# Shaping a nanobody against a Photobacterium DUF3316 protein

An arginine on a helix marks this site, offering a positive charge and a long aliphatic stem beside a hydrophobic patch and a strand. The target is a DUF3316 domain-containing protein from Photobacterium, and the binder is a 126-residue nanobody. Every structure and outcome here is a computed prediction, not a measurement.

Target: MMIKLLSAVVLAGMSLSVQAFSWTSYQDTRHFTAAAGSDKAQVTQQGVSLSKTIQTATPRQLKRSLGIYDHGLRSRSVNVSQTQLVVQEFFTQSGTPQYQAIVKVSYNYDVQNRSRD

Starting binder: QVQLVESGGGLVQAGDSLRLSCAASGRDFSLHIMGWFRQALGKEREFVAVIGSFGVNTYYTDSVKGRFTISRDNAKNTVYLQMNSLKPEDTAVYYCARSALPIIPKNPEEDDYDYWGQGTQVTVSS

A model of the two together, with the target as the first chain:
């Protein structure tokens, strides 16, 4: 019975769709000052709070805040892999200490390739 | 929900100073990016100034740099716009706005802001 003719058609259709969905993955970092002031504990806590806000941000919010404008960006692929908090101590000319909380954001995103160059 | 109420507008003469206030309700005020926009009669609403979380980062549109200062008092859940050396071209309705973005984008846009006040009129006569 003619069952042998149907198996050849299924394999031919699947190989053509793979090339349409290729993309390149990028990793990058951004640094920014999250907080500053004369109270180290307060500056540290403010840095922690903003780091948590970044880790819970949506891919759309991250796209805008991180400035990811690549044509073919897969918006839902924007993802924070980690944040680092650095609290730096500085001394002014008056000799009093000042602090900055710097957040380093490590993130990933995917950009759709153009299959024809 | 979140409500923003502007105050401090009025009629002033060129060269005068005026301070606008924006009272914000809702949680986590100190974490939110806050901005001022303005709309002159017959024109598009335009960005004026923005202040980041905890008050560290500020940016201004070029036409107000050196004359306007944005600030915030997180204990009072309030954002301020100090406007010095006012000019007739500063005449507009001024709007306070709140963003859910975690970091101020390089090119602030209206669509970055989720909540808006009703506005306060500033009129600068020559």
């Amino acid at each position: 019975m003619m069952i042998k003719l149907l198996s050849a058609v299924v394999l031919a259709g699947m190989s053509l769709s793979v090339q349409a969905f290729s993309w390149t993955s990028y990793q990058d970092t951004r640094h920014f000052t999250a907080a500053a002031g004369s109270d180290k504990a307060q500056v540290t806590q403010q840095g922690v709070s903003l780091s948590k806000t970044i880790q819970t941000a949506t891919p759309r919010q991250l796209k805008r805040s991180l400035g990811i404008y690549d044509h073919g960006l897969r918006s839902r692929s924007v993802n924070v892999s980690q944040t680092q908090l650095v609290v730096q101590e500085f001394f002014t000319q008056s000799g009093t200490p000042q602090y900055q909380a710097i957040v380093k954001v490590s993130y990933n995103y995917d950009v759709q390739n153009r299959s024809r160059d | 929900q979140v409500q923003l109420v502007e105050s401090g507008g009025g009629l002033v003469q060129a060269g005068d100073s005026l301070r606008l206030s924006c009272a914000a309700s809702g949680r986590d005020f100190s974490l939110h990016i806050m901005g001022w926009f303005r709309q002159a009669l017959g024109k598009e609403r335009e960005f004026v100034a923005v202040i980041g979380s905890f008050g560290v980062n500020t940016y201004y549109t070029d036409s107000v740099k050196g004359r306007f200062t944005i600030s915030r008092d997180n204990a009072k859940n309030t954002v301020y716009l100090q406007m010095n050396s006012l000019k007739p071209e500063d005449t507009a309705v001024y709007y306070c706005a709140r963003s859910a973005l975690p970091i101020i984008p390089k090119n602030p846009e209206e669509d970055d802001y989720d909540y808006w006040g009703q506005g306060t009129q500033v009129t600068v006569s020559s």

Numbering is sequential along each chain, not by an antibody scheme. That arginine, target R64, meets L101, P105, N107 and D112 of the binder's CDR3 loop. Binder P102 and I103 lie against target I54 and S65, while CDR2 reaches target Q46 and the strand from T33 to A36.

## 1. Positions 103 and 108

The binder is modified through I to L at position 103 and P to V at position 108, and its predicted affinity falls sharply. I103 nestles against target F32, I54 and S65, with a backbone hydrogen bond to S65; here L103 keeps only the S65 packing. Neither residue at 108 makes steady target contact, though proline may brace the loop. This step cannot separate the changes, and both are dropped.

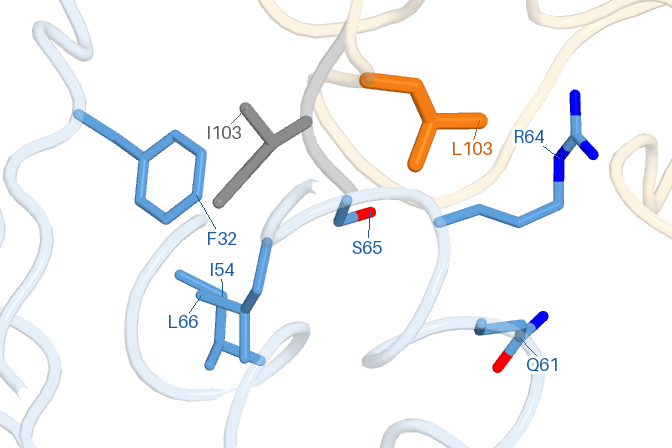
I to L at position 103 near target F32, I54 and S65, with the old side chain gray, the new one orange and target residues blue. These views use one predicted model apiece and draw its polar contacts as dashes; the discussion ignores those that don't recur across predictions.

## 2. Position 112

With D to Q at position 112, the modelled binder appears to bind far less tightly. D112 forms a salt bridge with target R64, which neutral glutamine cannot reproduce. Lost charge is a plausible cause, but the variant cannot be placed reliably. D112 stays.

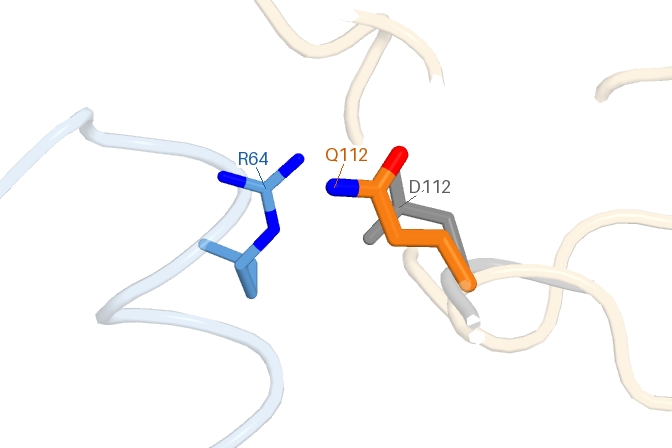
D to Q at position 112 beside target R64, with the variant laid onto the earlier pose.

## 3. Position 101

Changing L to F at position 101 is predicted to render the binder much less potent at binding than the running best. L101 rests against target Q61 and R64. A rigid ring may fit poorly there, although the variant's position is too uncertain to tell. L101 stays.

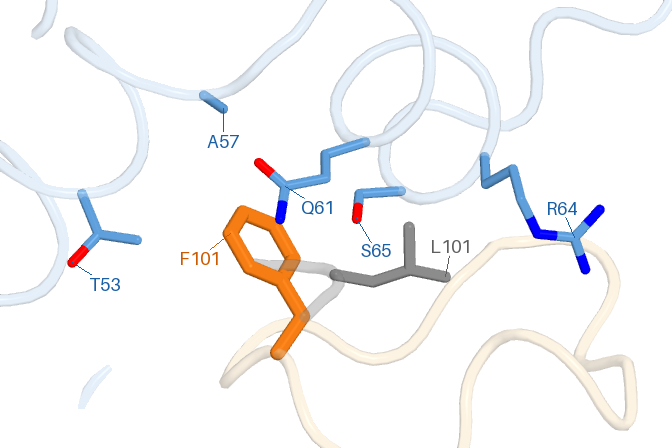
L to F at position 101 near target Q61 and R64.

## 4. Positions 53 and 54

Judged against the running best, S to E at position 53 with F to N at position 54 confers greatly diminished predicted binding. S53 grazes target L50, whereas E53 finds no steady partner. F54 leans on target Q46, whereas N54 only brushes A34, A35 and Q46. Binder N57 also loses its hydrogen bond to the target backbone. The added charge or the missing ring could be responsible; neither change is kept.

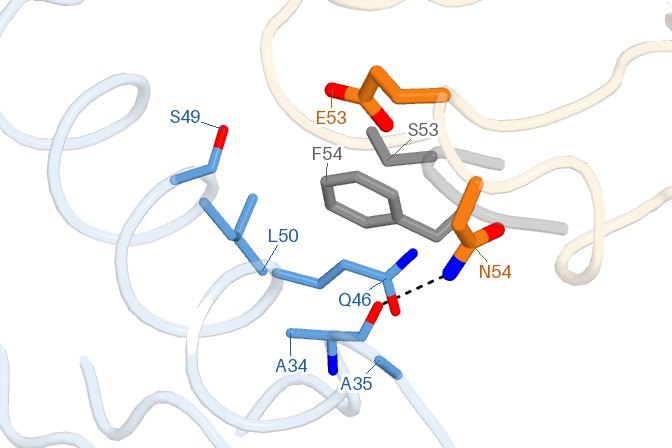
S to E at position 53 and F to N at position 54 near target A35, Q46 and L50.

## 5. Position 103

Were the binder to take on I to N at position 103, the expected result would be a large loss of binding. N103 still touches target F32 and hydrogen-bonds to S65, but leaves I54. The binder shifts, gaining salt bridges to target R60 while losing its hold on T33. Polar bonds seem a poor substitute for covering this hydrophobic patch, and I103 remains.

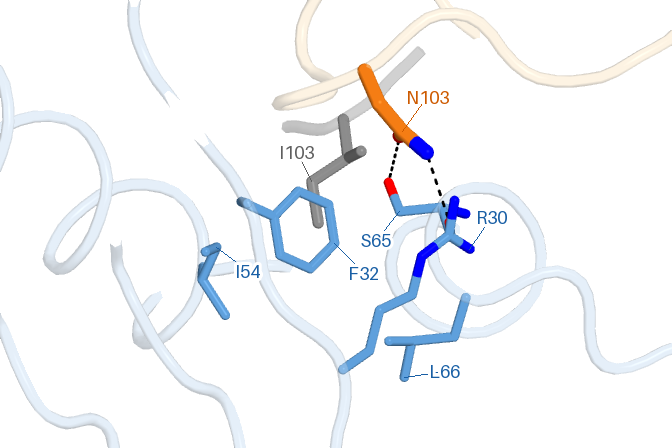
I to N at position 103 near target F32, I54 and S65.

## 6. Positions 53 and 103

Through S to Q at position 53 and I to L at position 103, the binder's predicted affinity rises. Q53, like serine, only grazes target L50. L103 keeps isoleucine's contacts and adds L50, plausibly filling the patch better. Binder F54 also gains target S49, and binder P102 gains target Q61.

Neither change is isolated, and both enter the running best. Since leucine is accommodated here, the loss in step 1 may reflect the missing P108 or the absence of Q53.

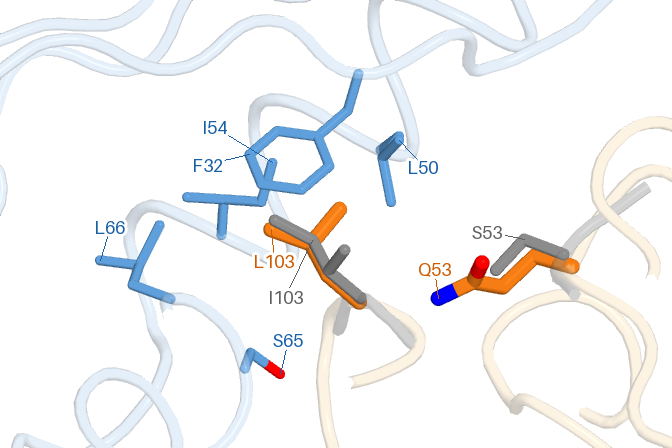
S to Q at position 53 and I to L at position 103 near target F32, L50 and I54.

## 7. Position 105

With P to Y at position 105, the modelled binder appears to bind less tightly. Tyrosine retains proline's contact with target R64 and adds packing and a hydrogen bond with target Y69. However, binder F54 leaves target S49, and binder D112 no longer lies snugly against R64. The new contacts may come at the expense of the existing fit. P105 stays.

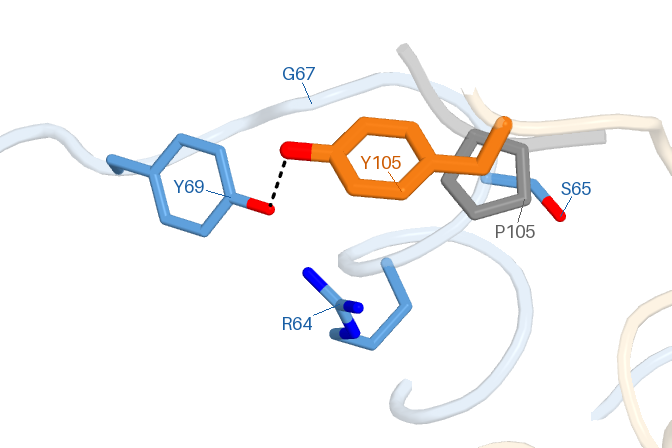
P to Y at position 105 near target R64 and Y69.

## 8. Position 54

Changing F to H at position 54 is expected to make the binder far less potent at binding. F54 lies across target Q46 and S49, while histidine reaches only Q46. A smaller, more polar ring probably covers this helix less well, so F54 is retained.

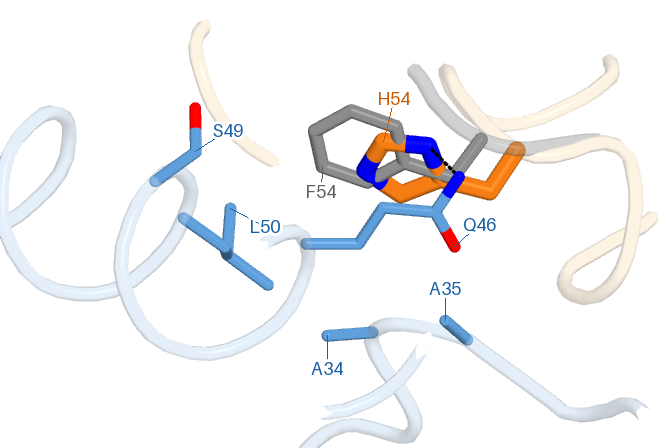
F to H at position 54 near target Q46 and S49.

## 9. Position 56

Judged against the running best, V to I at position 56 confers essentially no change in predicted binding. Both branched side chains sit against target T33, A35 and A36, and the extra carbon finds no new partner. V56 stays.

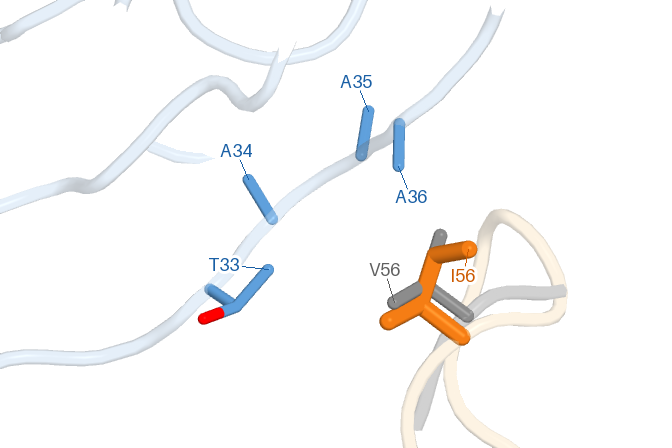
V to I at position 56 along target T33 to A36.

## 10. Position 57

Were the binder to adopt N to Q at position 57, computed binding would be about the same. N57 hydrogen-bonds to the backbone of target T33, while the longer glutamine merely skims F32 and T33. That bond therefore seems dispensable, though N57 is kept.

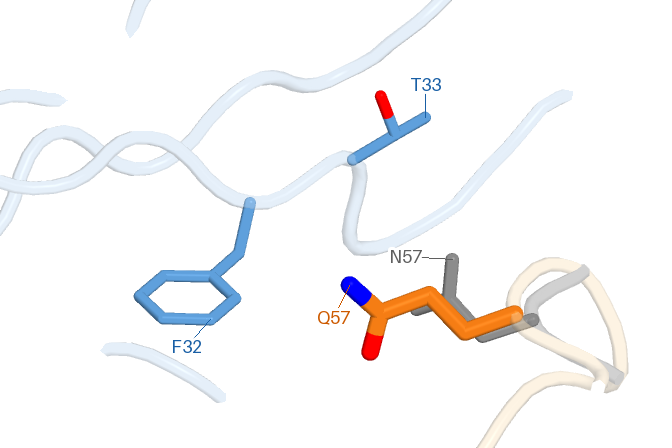
N to Q at position 57 near target F32 and T33.

## 11. Position 52

The binder is modified through G to S at position 52, and its predicted affinity rises. Neither residue touches the target steadily, and binder P102 loses target Q61, so the contacts do not explain the gain. Serine, being less flexible than glycine, might steady CDR2. S52 joins the running best.

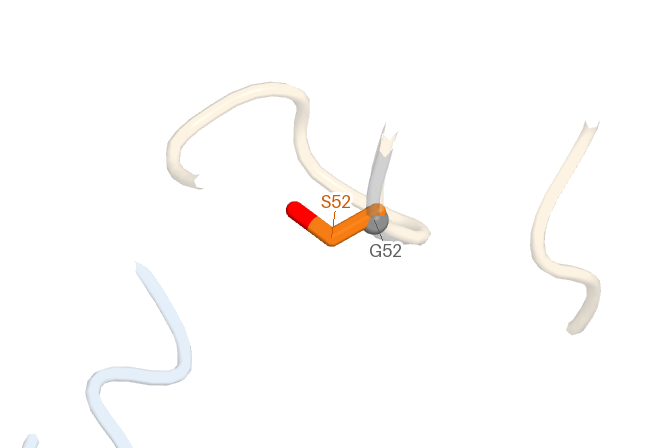
G to S at position 52, with no target residue close enough to be drawn.

## 12. Positions 53 and 103

With Q to A at position 53 and L to F at position 103, the modelled binder appears to bind less tightly. A53 settles against target L50, which Q53 only grazes, while F103 trades packing with target L50 and S65 for target V103. Binder F54 moves from target S49 to L50, and binder D112 loses its packing against R64. The larger ring may disturb the fit, but the changes are not separated. Both are dropped.

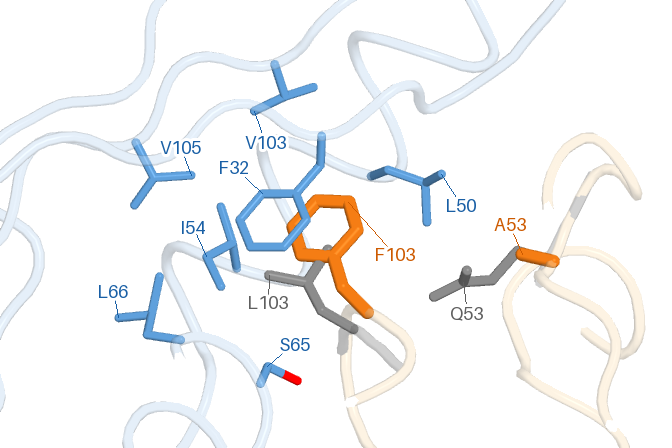
Q to A at position 53 and L to F at position 103 near target F32, L50 and V103.

## 13. Position 102

Changing P to L at position 102 is predicted to render the binder less potent at binding. Proline fits against target T53, I54, A57 and S65; leucine lies against I54 alone, with a backbone hydrogen bond to S65. CDR2 gains contact with target L50, but binder F54, L101 and L103 lose target S49, Q61 and L50, respectively. The compact proline probably positions its neighbours, and it stays.

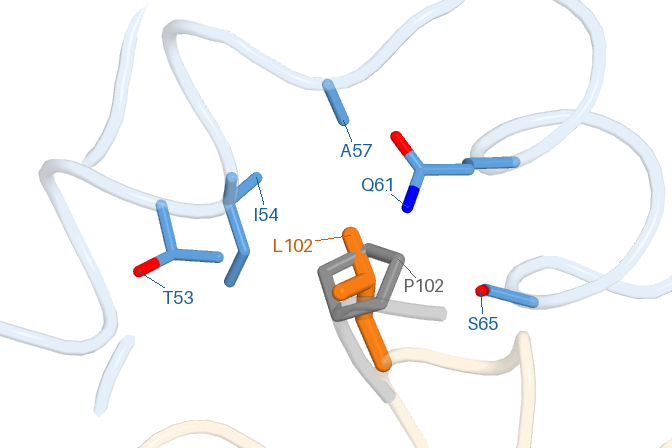
P to L at position 102 near target T53, I54, A57 and S65.

## 14. Positions 54 and 112

Against the running best, F to I at position 54 with D to L at position 112 confers much weaker predicted binding. These changes remove both the ring covering target A35, Q46 and S49 and the charge paired with target R64. No reliable arrangement emerges, but steps 2 and 8 suggest that each loss matters. Neither change is kept.

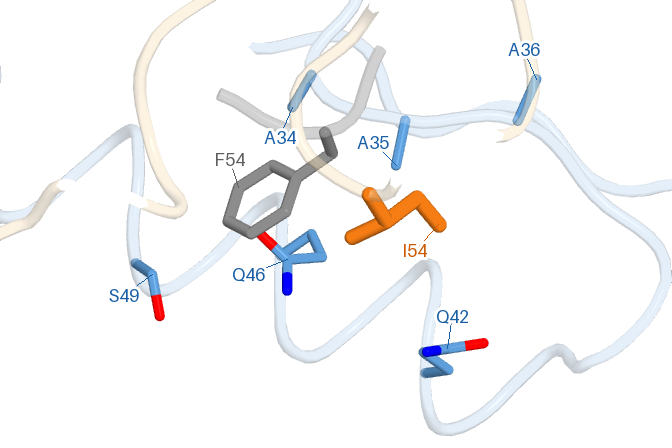
F to I at position 54 near target A35, Q46 and S49.

## 15. Positions 56 and 103

Were the binder to take on V to L at position 56 and L to G at position 103, the expected result would be a severe loss of binding. V56 lines the target strand, and L103 covers target F32, L50 and I54. Glycine would presumably leave that patch bare, but the variant's placement is uncertain and L56 may contribute. Both are dropped.

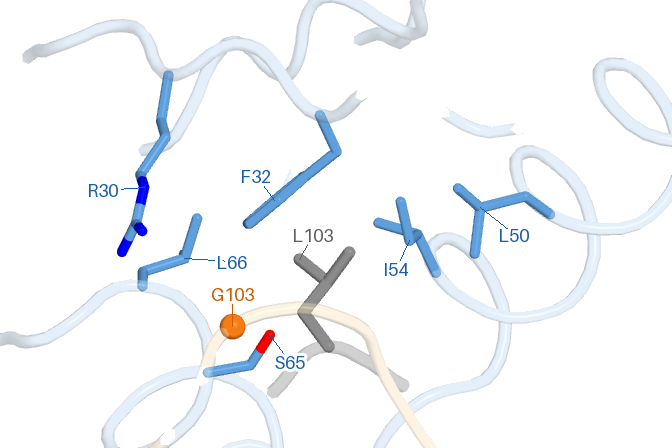
L to G at position 103 near target F32, L50 and I54.

## 16. Positions 53 and 103

Through Q to G at position 53 and L to F at position 103, the binder's predicted affinity falls. G53 loses glutamine's light touch on target L50. F103 keeps leucine's contacts and adds target V103 and V105, yet binder P102 leaves target T53. Crowding by the ring or loss of glutamine could explain both this step and step 12. The running best stands.

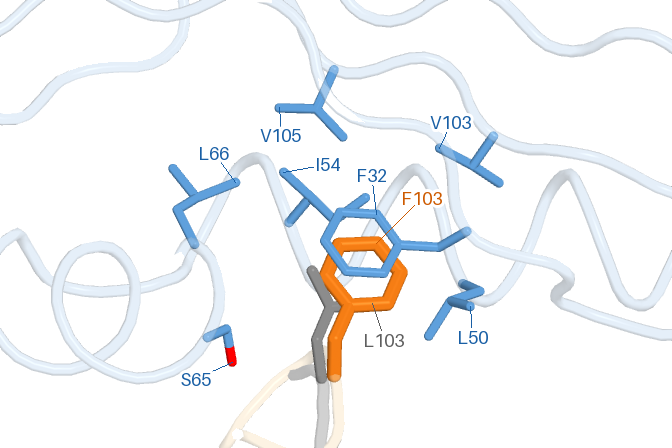
L to F at position 103 near target F32, L50, V103 and V105.

## What the target wants from a binder

The overall best carries G to S at position 52, S to Q at position 53 and I to L at position 103, and is predicted to bind far better than the start.

Final binder: QVQLVESGGGLVQAGDSLRLSCAASGRDFSLHIMGWFRQALGKEREFVAVISQFGVNTYYTDSVKGRFTISRDNAKNTVYLQMNSLKPEDTAVYYCARSALPLIPKNPEEDDYDYWGQGTQVTVSS

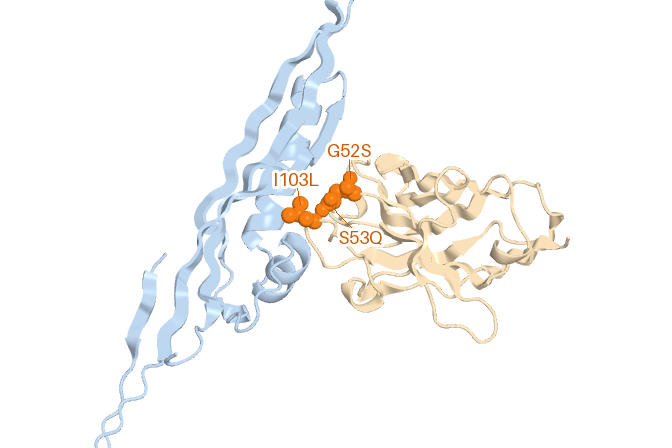
The whole final complex, with the target pale blue, the binder pale orange and side chains that differ from the start as orange spheres.

In CDR3, the predictions favor a medium-sized aliphatic side chain at position 103 against target F32, L50 and I54, preceded by L101 and a compact P102. Around target R64, they favor P105 and a negative charge at 112; binder E109 also forms a salt bridge there in the final model.

In CDR2, they favor phenylalanine at 54 over target Q46 and S49, with S52 and Q53 alongside, although Q53 is never tested alone. Along the target strand, the binder can carry V or I at 56 and N or Q at 57.

The predictions argue against neutralizing binder D112, making position 103 polar, shrinking F54, or putting bulkier residues at 101, 102 or 105. Glycine or phenylalanine at 103 and valine at 108 also warrant caution, though each is seen only with another change. Preserving the existing fit appears to matter more than reaching additional target residues.